Recognition of a BamE domain protein by an antibody Fv

A site that sets an acidic loop beside a face of β-strands poses two chemical problems. Carboxylates need polar partners to replace the water they give up, while the strands offer a patchwork of aliphatic, hydroxyl and amide side chains. The target here, an outer membrane protein assembly factor BamE domain-containing protein from Planctomycetota, presents such a site.

Target sequence: MSQIKNLLLLCCLLLFTGCGNPITKDNYSEIKTGMTIDEVESILGTGTEQASSDASFGGISIDMKSMVWQDEEKIISITFSHDKVQSKSQIGL

Starting antibody Fv: VH: QVQLVQSGAEVKKPGASVKVSCKASGYTFTSYSIHWVRQAPGQGLEWMGRIRADDGSTKYAPRLQDRVTMTRDTSTSTVYMELSSLRSEDTAVYYCARLNGRGFFGLDVWGQGTTVTVSS VL: DVVMTQSPLSLPVTLGQPASISCKSSQSYPDNILSLFLNWFQQRPGQSPRRLIYKASTRASGVPDRFSGSGSGTDFTLKISRVEAEDVGVYYCMQLLKLPYTFGQGTRLEIK

The predicted pose of the binder on its target:
Amino acid sequence: MSQIKNLLLLCCLLLFTGCGNPITKDNYSEIKTGMTIDEVESILGTGTEQASSDASFGGISIDMKSMVWQDEEKIISITFSHDKVQSKSQIGL
Amino acid sequence: QVQLVQSGAEVKKPGASVKVSCKASGYTFTSYSIHWVRQAPGQGLEWMGRIRADDGSTKYAPRLQDRVTMTRDTSTSTVYMELSSLRSEDTAVYYCARLNGRGFFGLDVWGQGTTVTVSS
Amino acid sequence: DVVMTQSPLSLPVTLGQPASISCKSSQSYPDNILSLFLNWFQQRPGQSPRRLIYKASTRASGVPDRFSGSGSGTDFTLKISRVEAEDVGVYYCMQLLKLPYTFGQGTRLEIK
């Protein structure tokens, strides 16, 4: 039930520092192609940018970012194209 | 200054258990996990497992999970690693190390090591 | 398990000369993610390991700039531009991406 999950995330923000990292299988499943970086970070918290590429070649813009979220062995990696989710992967969820 | 201080050397017989302590100081103990790494004489490093200081949750290397137990005491900022059913191949130096940045910054602080000798 | 393979395993070097140590992963991962979790350690004789490099190329605090890390994908390299006597020891790469975490076999650096 997403209502219980939303309460747990709110609890981490407002009441408990020990509510844990939002790096979970359920939250990973909520990430969809086309989501913005801001929407992803509202679910997973602040990510770490691994790489970015901003370039134009013959009028075609290349705007790629790779971001990683980690709680020890639990890792989510997301590639964004023009600030929108293009692909996602996980290790240890 | 950040420091991990381990308990002293141990000599054990096969079949016994050993419990090594690792006392943390100079940082917020509950904000980091402690990892255990061992090194047999003349050999490389082997990751054994880790314990999170905040909730005590553990992950163990599959080769050792039936024999290793890690615990912590937040009141003393101390982590313990216990290895049971000791064999001669468990003779090694056992290190504790702190994981920084939830992994991004690696194992940044290491204890001095505890030599455990298993002999008949 | 992810196997990290170092070469060479023994590396005799003349003082003042460069040294290079290779570390290769048995597994590849998309988006070069392994490089974020690739560490190098130095273990001097009789001492605990010491972190030299994290994120494949970032030197840890207090590590001299003659040490550098590079690489991507599955192939990583530690270089020492001018070997000094205090560099004697064993060097390990380690992946901190997938459980169980694993080290390379180690490379013993010696002065010849």

HC and LC mark residues of the binder's heavy and light chains, and residues without a chain label belong to the target. Numbering is sequential along each chain. All structures and effects described here are computed predictions, untested by experiment.

At the start, HC R50, HC R52 and HC R102 form salt bridges with the acidic run of D71, E72 and E73, while the light chain covers Q50, V68, I75 and I91 on the strands. Each candidate is made from, and compared with, the best design so far, called the parent.

The first swap, LC K98Q, is predicted to be favorable for binding the target. Glutamine rests against I91 as lysine does, and LC D31 gains a hydrogen bond to S77. A neutral amide may be easier than a charge to accommodate beside an aliphatic side chain. This candidate becomes the parent.

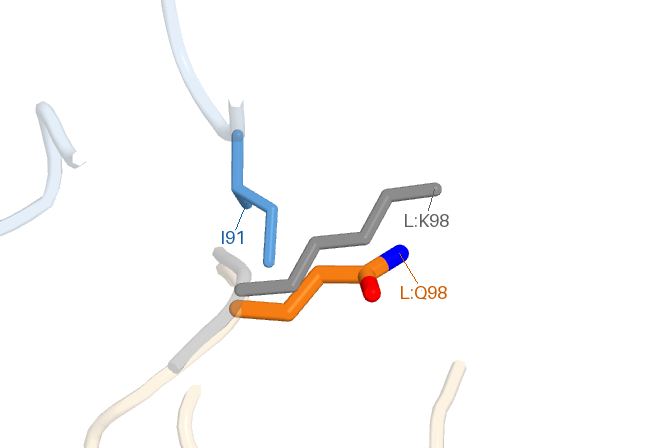
LC K98Q beside I91, with the old side chain in gray, the new one in orange and the target's residues in blue. Here and below, any dashes link polar atoms that lie close in one sampled model; the text follows the consensus of the predictions, so the two can differ.

Predicted affinity after HC F104T and LC S35R is about unchanged, and the parent stays. Threonine gives up the phenyl ring's packing against T48, V68 and Q70, and HC R102 loses its links to Q70 and D71. The new arginine only brushes Q50 and A51. HC F105 now lies against Q70, which may offset the losses.

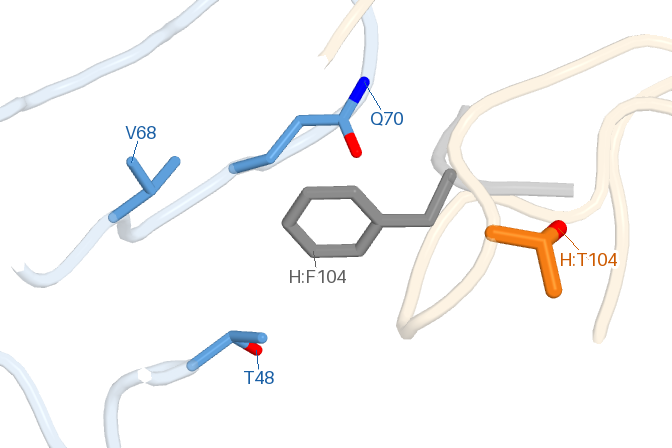
HC F104T with T48, V68 and Q70.

After LC N32F and LC L99T, the binder is expected to bind more loosely, so neither is kept. The backbone hydrogen bond to Q50 survives at the first position, as does packing against E73 at the second, but HC K59 loses touch with E73. Thinner cover of that glutamate could contribute, though the swaps cannot be judged separately.

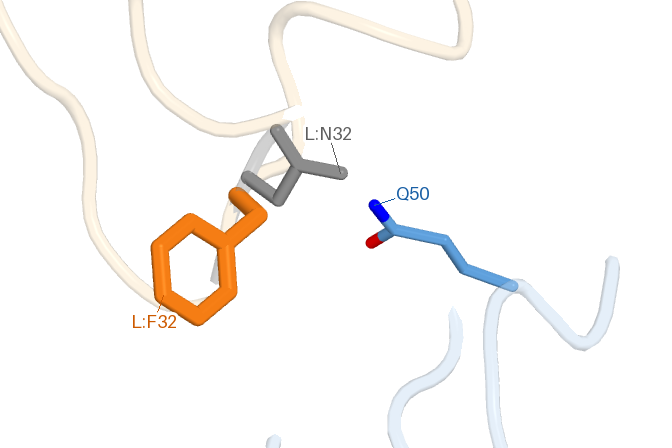
LC N32F beside Q50.

LC Y29H is modelled as roughly binding-neutral and is set aside. The smaller ring only grazes I91, where tyrosine makes firm contact, and HC F104 leaves T48. Neither contact appears decisive in this parent.

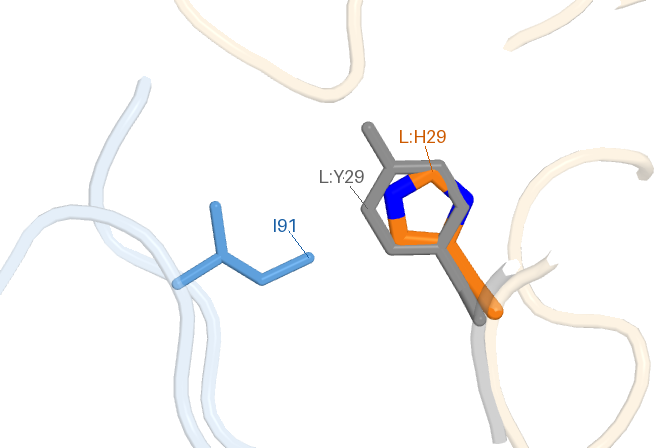
LC Y29H beside I91.

The candidate with LC D31Q comes out near parity in predicted affinity and is not adopted. Glutamine keeps the backbone hydrogen bond to Q50 and the hydrogen bonds to S77 and T79. Hydroxyls can pair with an amide or a carboxylate, so the negative charge seems dispensable.

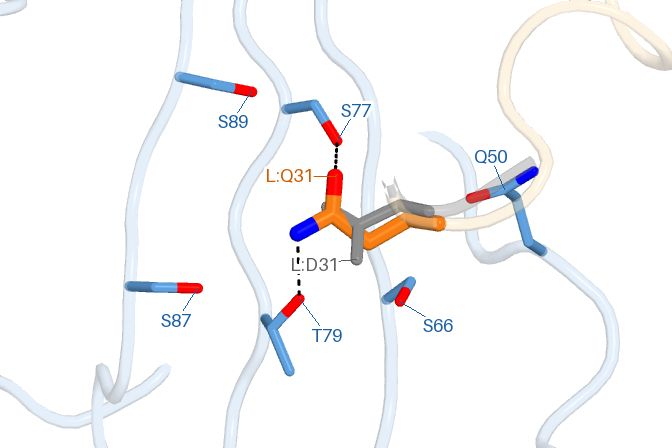
LC D31Q among Q50, S66, S77 and T79.

With HC L99V and LC Y29V, computed binding is about level with that of the parent, which is retained. The shorter side chains no longer reach E72 and I91, respectively. HC R50 loses its salt bridge to E72, but HC R52 settles against that residue and HC G101 replaces HC R102 as its backbone partner. This exchange may explain the tolerance.

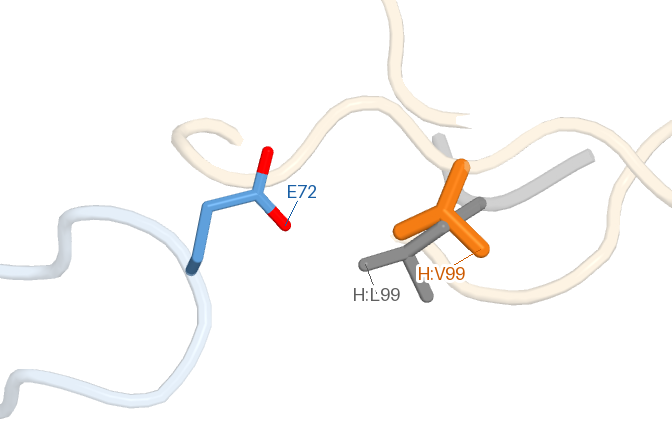
HC L99V beside E72.

HC R52Q is predicted to be strongly unfavorable and is rejected. In the parent, this arginine forms salt bridges with D71 and E72, whereas the glutamine variant cannot be placed reliably on the target. Since the swap is made alone, it suggests that a shorter, neutral amide cannot stand in for the guanidinium group at these carboxylates.

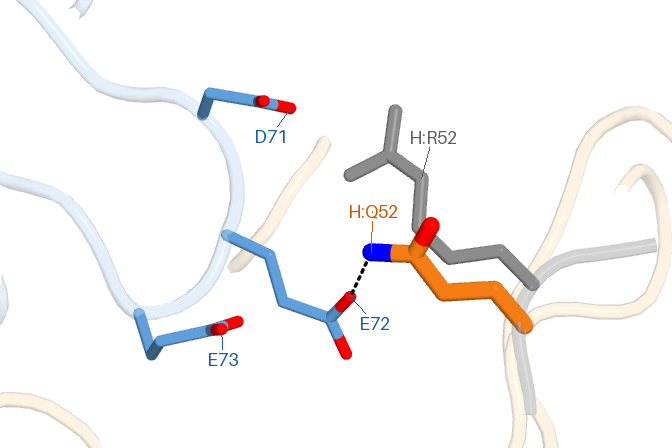
HC R52Q with D71, E72 and E73.

Modelled affinity after HC R50V and HC F104I is reduced, and the pair is dropped. Valine cannot reproduce the arginine's salt bridges to E72 and E73, and HC K59 and HC L99 also lose their packing on that loop. Isoleucine keeps T48 and makes a backbone hydrogen bond to Q70, but leaves V68. Because an earlier candidate tolerates removal of the same ring, the lost charge is the likelier cause.

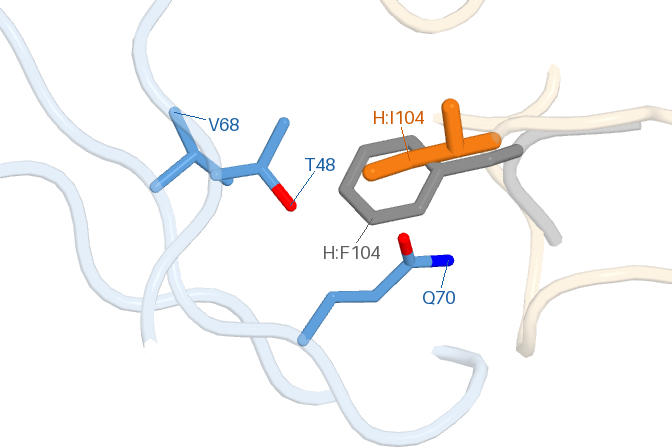
HC F104I with T48, V68 and Q70.

After HC F104N and LC L97I, the binder is predicted to bind more tightly, and both swaps enter the parent. Asparagine makes no lasting contact, leaving HC F105 to cover Q70, while isoleucine keeps I91 and gives up I75. HC R102 loses its bonds to Q70, D71 and E72. These changes, mostly losses, do not explain the gain, and neither swap can be credited alone.

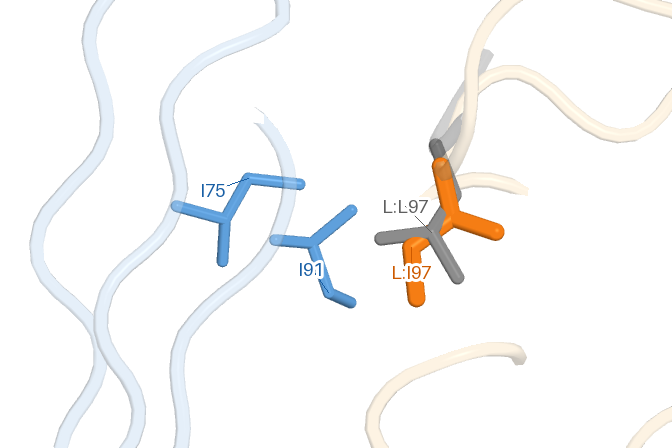
LC L97I with I75 and I91.

The pairing of HC S33T with LC L36Y is a large loss for predicted binding and goes no further. Threonine keeps the hydrogen bond to E72 and presses against it, while tyrosine adds T48 to the leucine's contacts with Q50 and V68. However, HC R52 loses its salt bridge to E72. Extra bulk at either position may disturb the fit despite the added contact.

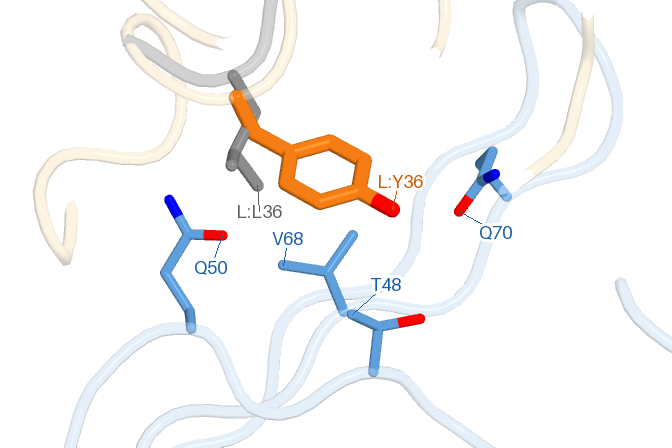
LC L36Y with T48, Q50, V68 and Q70.

The candidate with LC Y29N and LC I33V shows a loss of computed affinity, leaving the parent in place. Asparagine scarcely reaches I91, and valine trades packing against S77 for glancing contacts across the strands. LC I97 picks up I75, but shrinking both side chains plausibly leaves this face too loosely covered.

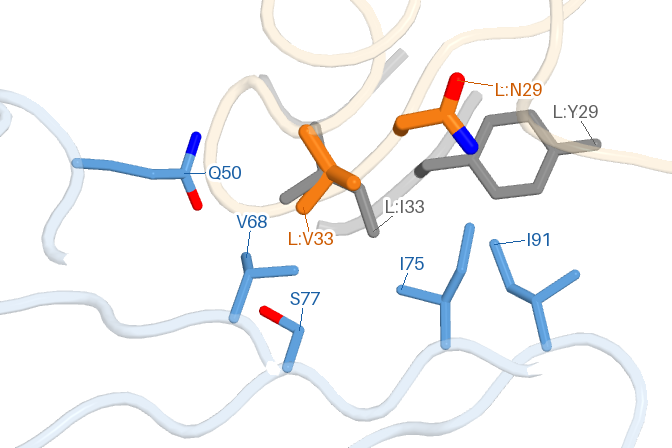
LC I33V and LC Y29N with Q50, V68, I75, S77 and I91.

With LC P30Q and LC D31Y, modelled binding is essentially flat against the parent, and neither is carried forward. The proline's faint contact with S89 disappears. Where aspartate meets S66 and hydrogen-bonds to T79, tyrosine lies against T79, bonds to S87 and makes a backbone hydrogen bond to Q50. This hydroxyl-rich patch seems to accept more than one arrangement.

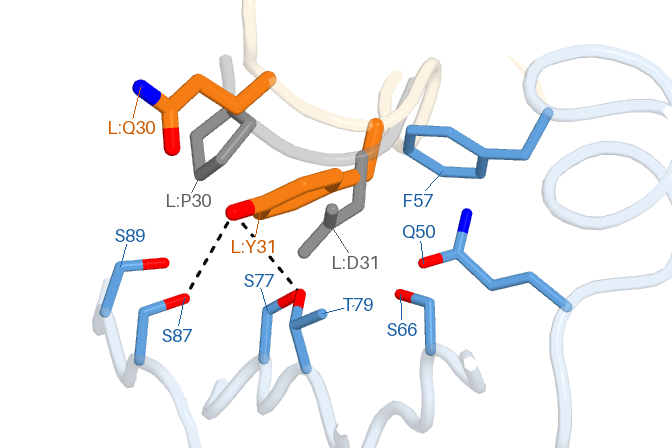
LC D31Y and LC P30Q among Q50, S66, T79, S87 and S89.

LC D31N together with LC L96Y is favorable in the predictions, and this candidate becomes the parent. Asparagine keeps S66 and T79, adding a hydrogen bond to S77 and a backbone one to Q50. Tyrosine only skims Q70, but HC N104 now hydrogen-bonds to that residue in place of the packing by HC F105. E72 gains a backbone bond with HC G101 while losing its HC R52 salt bridge and HC L99 contact. The richer hydrogen bonding may account for the gain, though each swap's share is unknown.

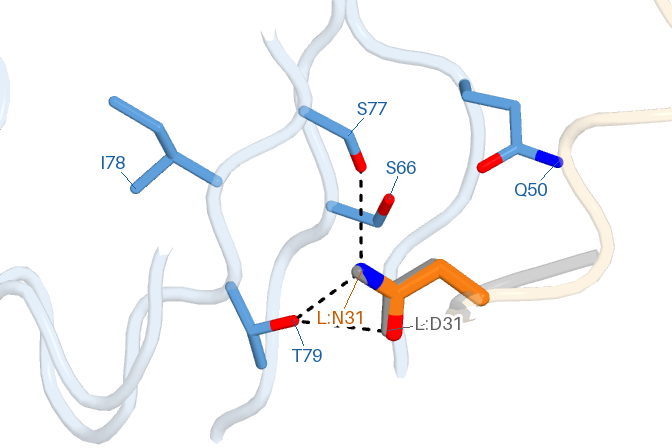
LC D31N among Q50, S66, S77 and T79.

Expected affinity after HC R50V and LC I97H is sharply reduced, and the candidate, for which no dependable bound structure emerges, is discarded. In the parent, the arginine lies along E72 and pairs with E73, and the isoleucine sits against I75 and I91. Removing a counter-charge and placing a polar ring on an aliphatic patch could each be costly.

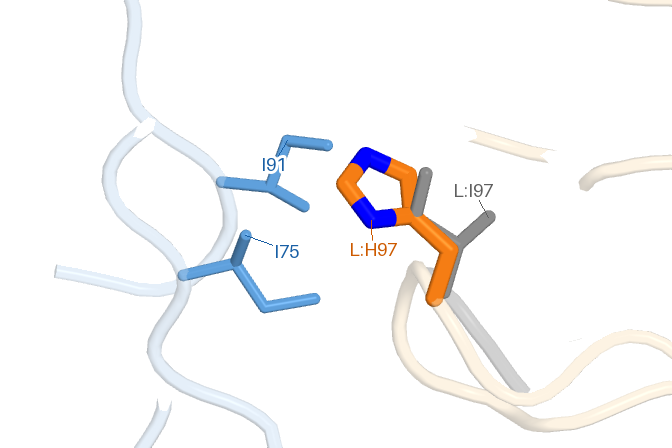
LC I97H with I75 and I91, shown with the variant laid onto the parent's pose.

After HC L99T and LC Y101W, the binder is predicted to bind far more loosely, so the parent stands. Both positions touch the acidic loop only lightly, before and after. Elsewhere, HC N104 loses its hydrogen bond to Q70 and LC N31 its bond to S77, although HC R52 regains its salt bridge to E72. The damage may be indirect, through altered support of the binding loops.

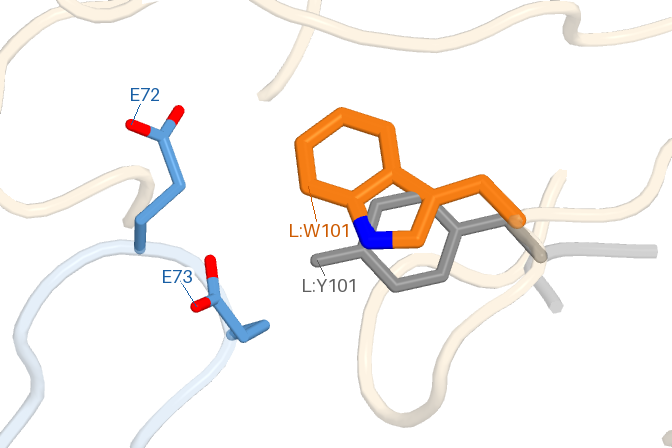
LC Y101W with E72 and E73.

LC Q98K is a loss for modelled binding and is not kept. The restored lysine still rests against I91, but E72 loses a hydrogen bond from HC H35 and packing from HC R50, while gaining contact with HC R52. The result mirrors the first candidate and supports a preference for the neutral side chain here.

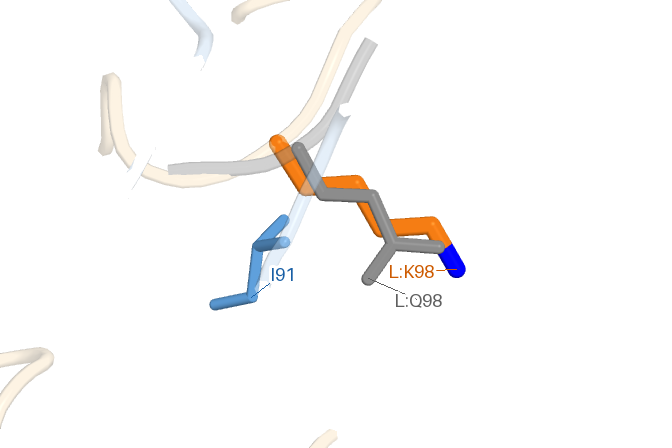
LC Q98K beside I91.

The best design of the series carries HC F104N with LC D31N, LC L96Y, LC L97I and LC K98Q. It ranks far above the start in predicted binding, and its interface is modelled with confidence.

Final sequence: VH: QVQLVQSGAEVKKPGASVKVSCKASGYTFTSYSIHWVRQAPGQGLEWMGRIRADDGSTKYAPRLQDRVTMTRDTSTSTVYMELSSLRSEDTAVYYCARLNGRGNFGLDVWGQGTTVTVSS VL: DVVMTQSPLSLPVTLGQPASISCKSSQSYPNNILSLFLNWFQQRPGQSPRRLIYKASTRASGVPDRFSGSGSGTDFTLKISRVEAEDVGVYYCMQYIQLPYTFGQGTRLEIK

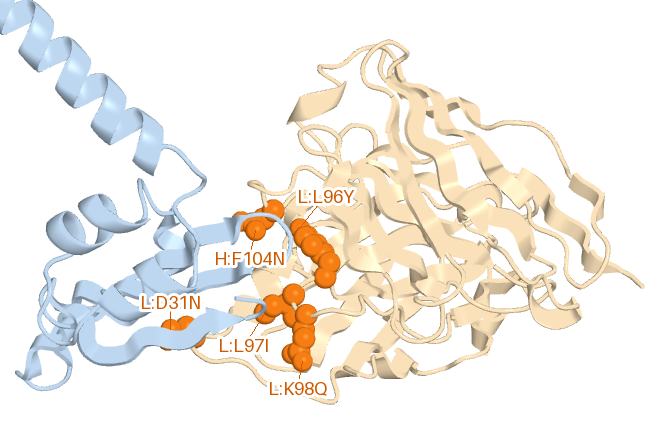
The whole final complex, with the target in pale blue, the binder in pale orange and the side chains that differ from the start as orange spheres.

The predictions favor a binder that meets the acidic run with positive charge and hydrogen-bond donors. HC R52 at D71 has the clearest support, while HC R50 at E73 is implicated only through paired swaps. HC S33 and HC H35 supply hydrogen bonds to E72. On the strands, the favored combination places amides at polar residues, with LC N31 at S77 and T79 and HC N104 at Q70, where LC Y96 is also close. It keeps aliphatic cover from LC I33, LC L36 and LC I97, and neutral LC Q98 beside I91.

The same predictions argue against removing either arginine or putting lysine at LC 98. With less certainty about the individual swaps, they also disfavor histidine at LC 97, added bulk at HC 33, LC 32, LC 36 or LC 101, and trimming LC 29 and LC 33 together. On this target, matching the local chemistry appears to matter more than adding contact.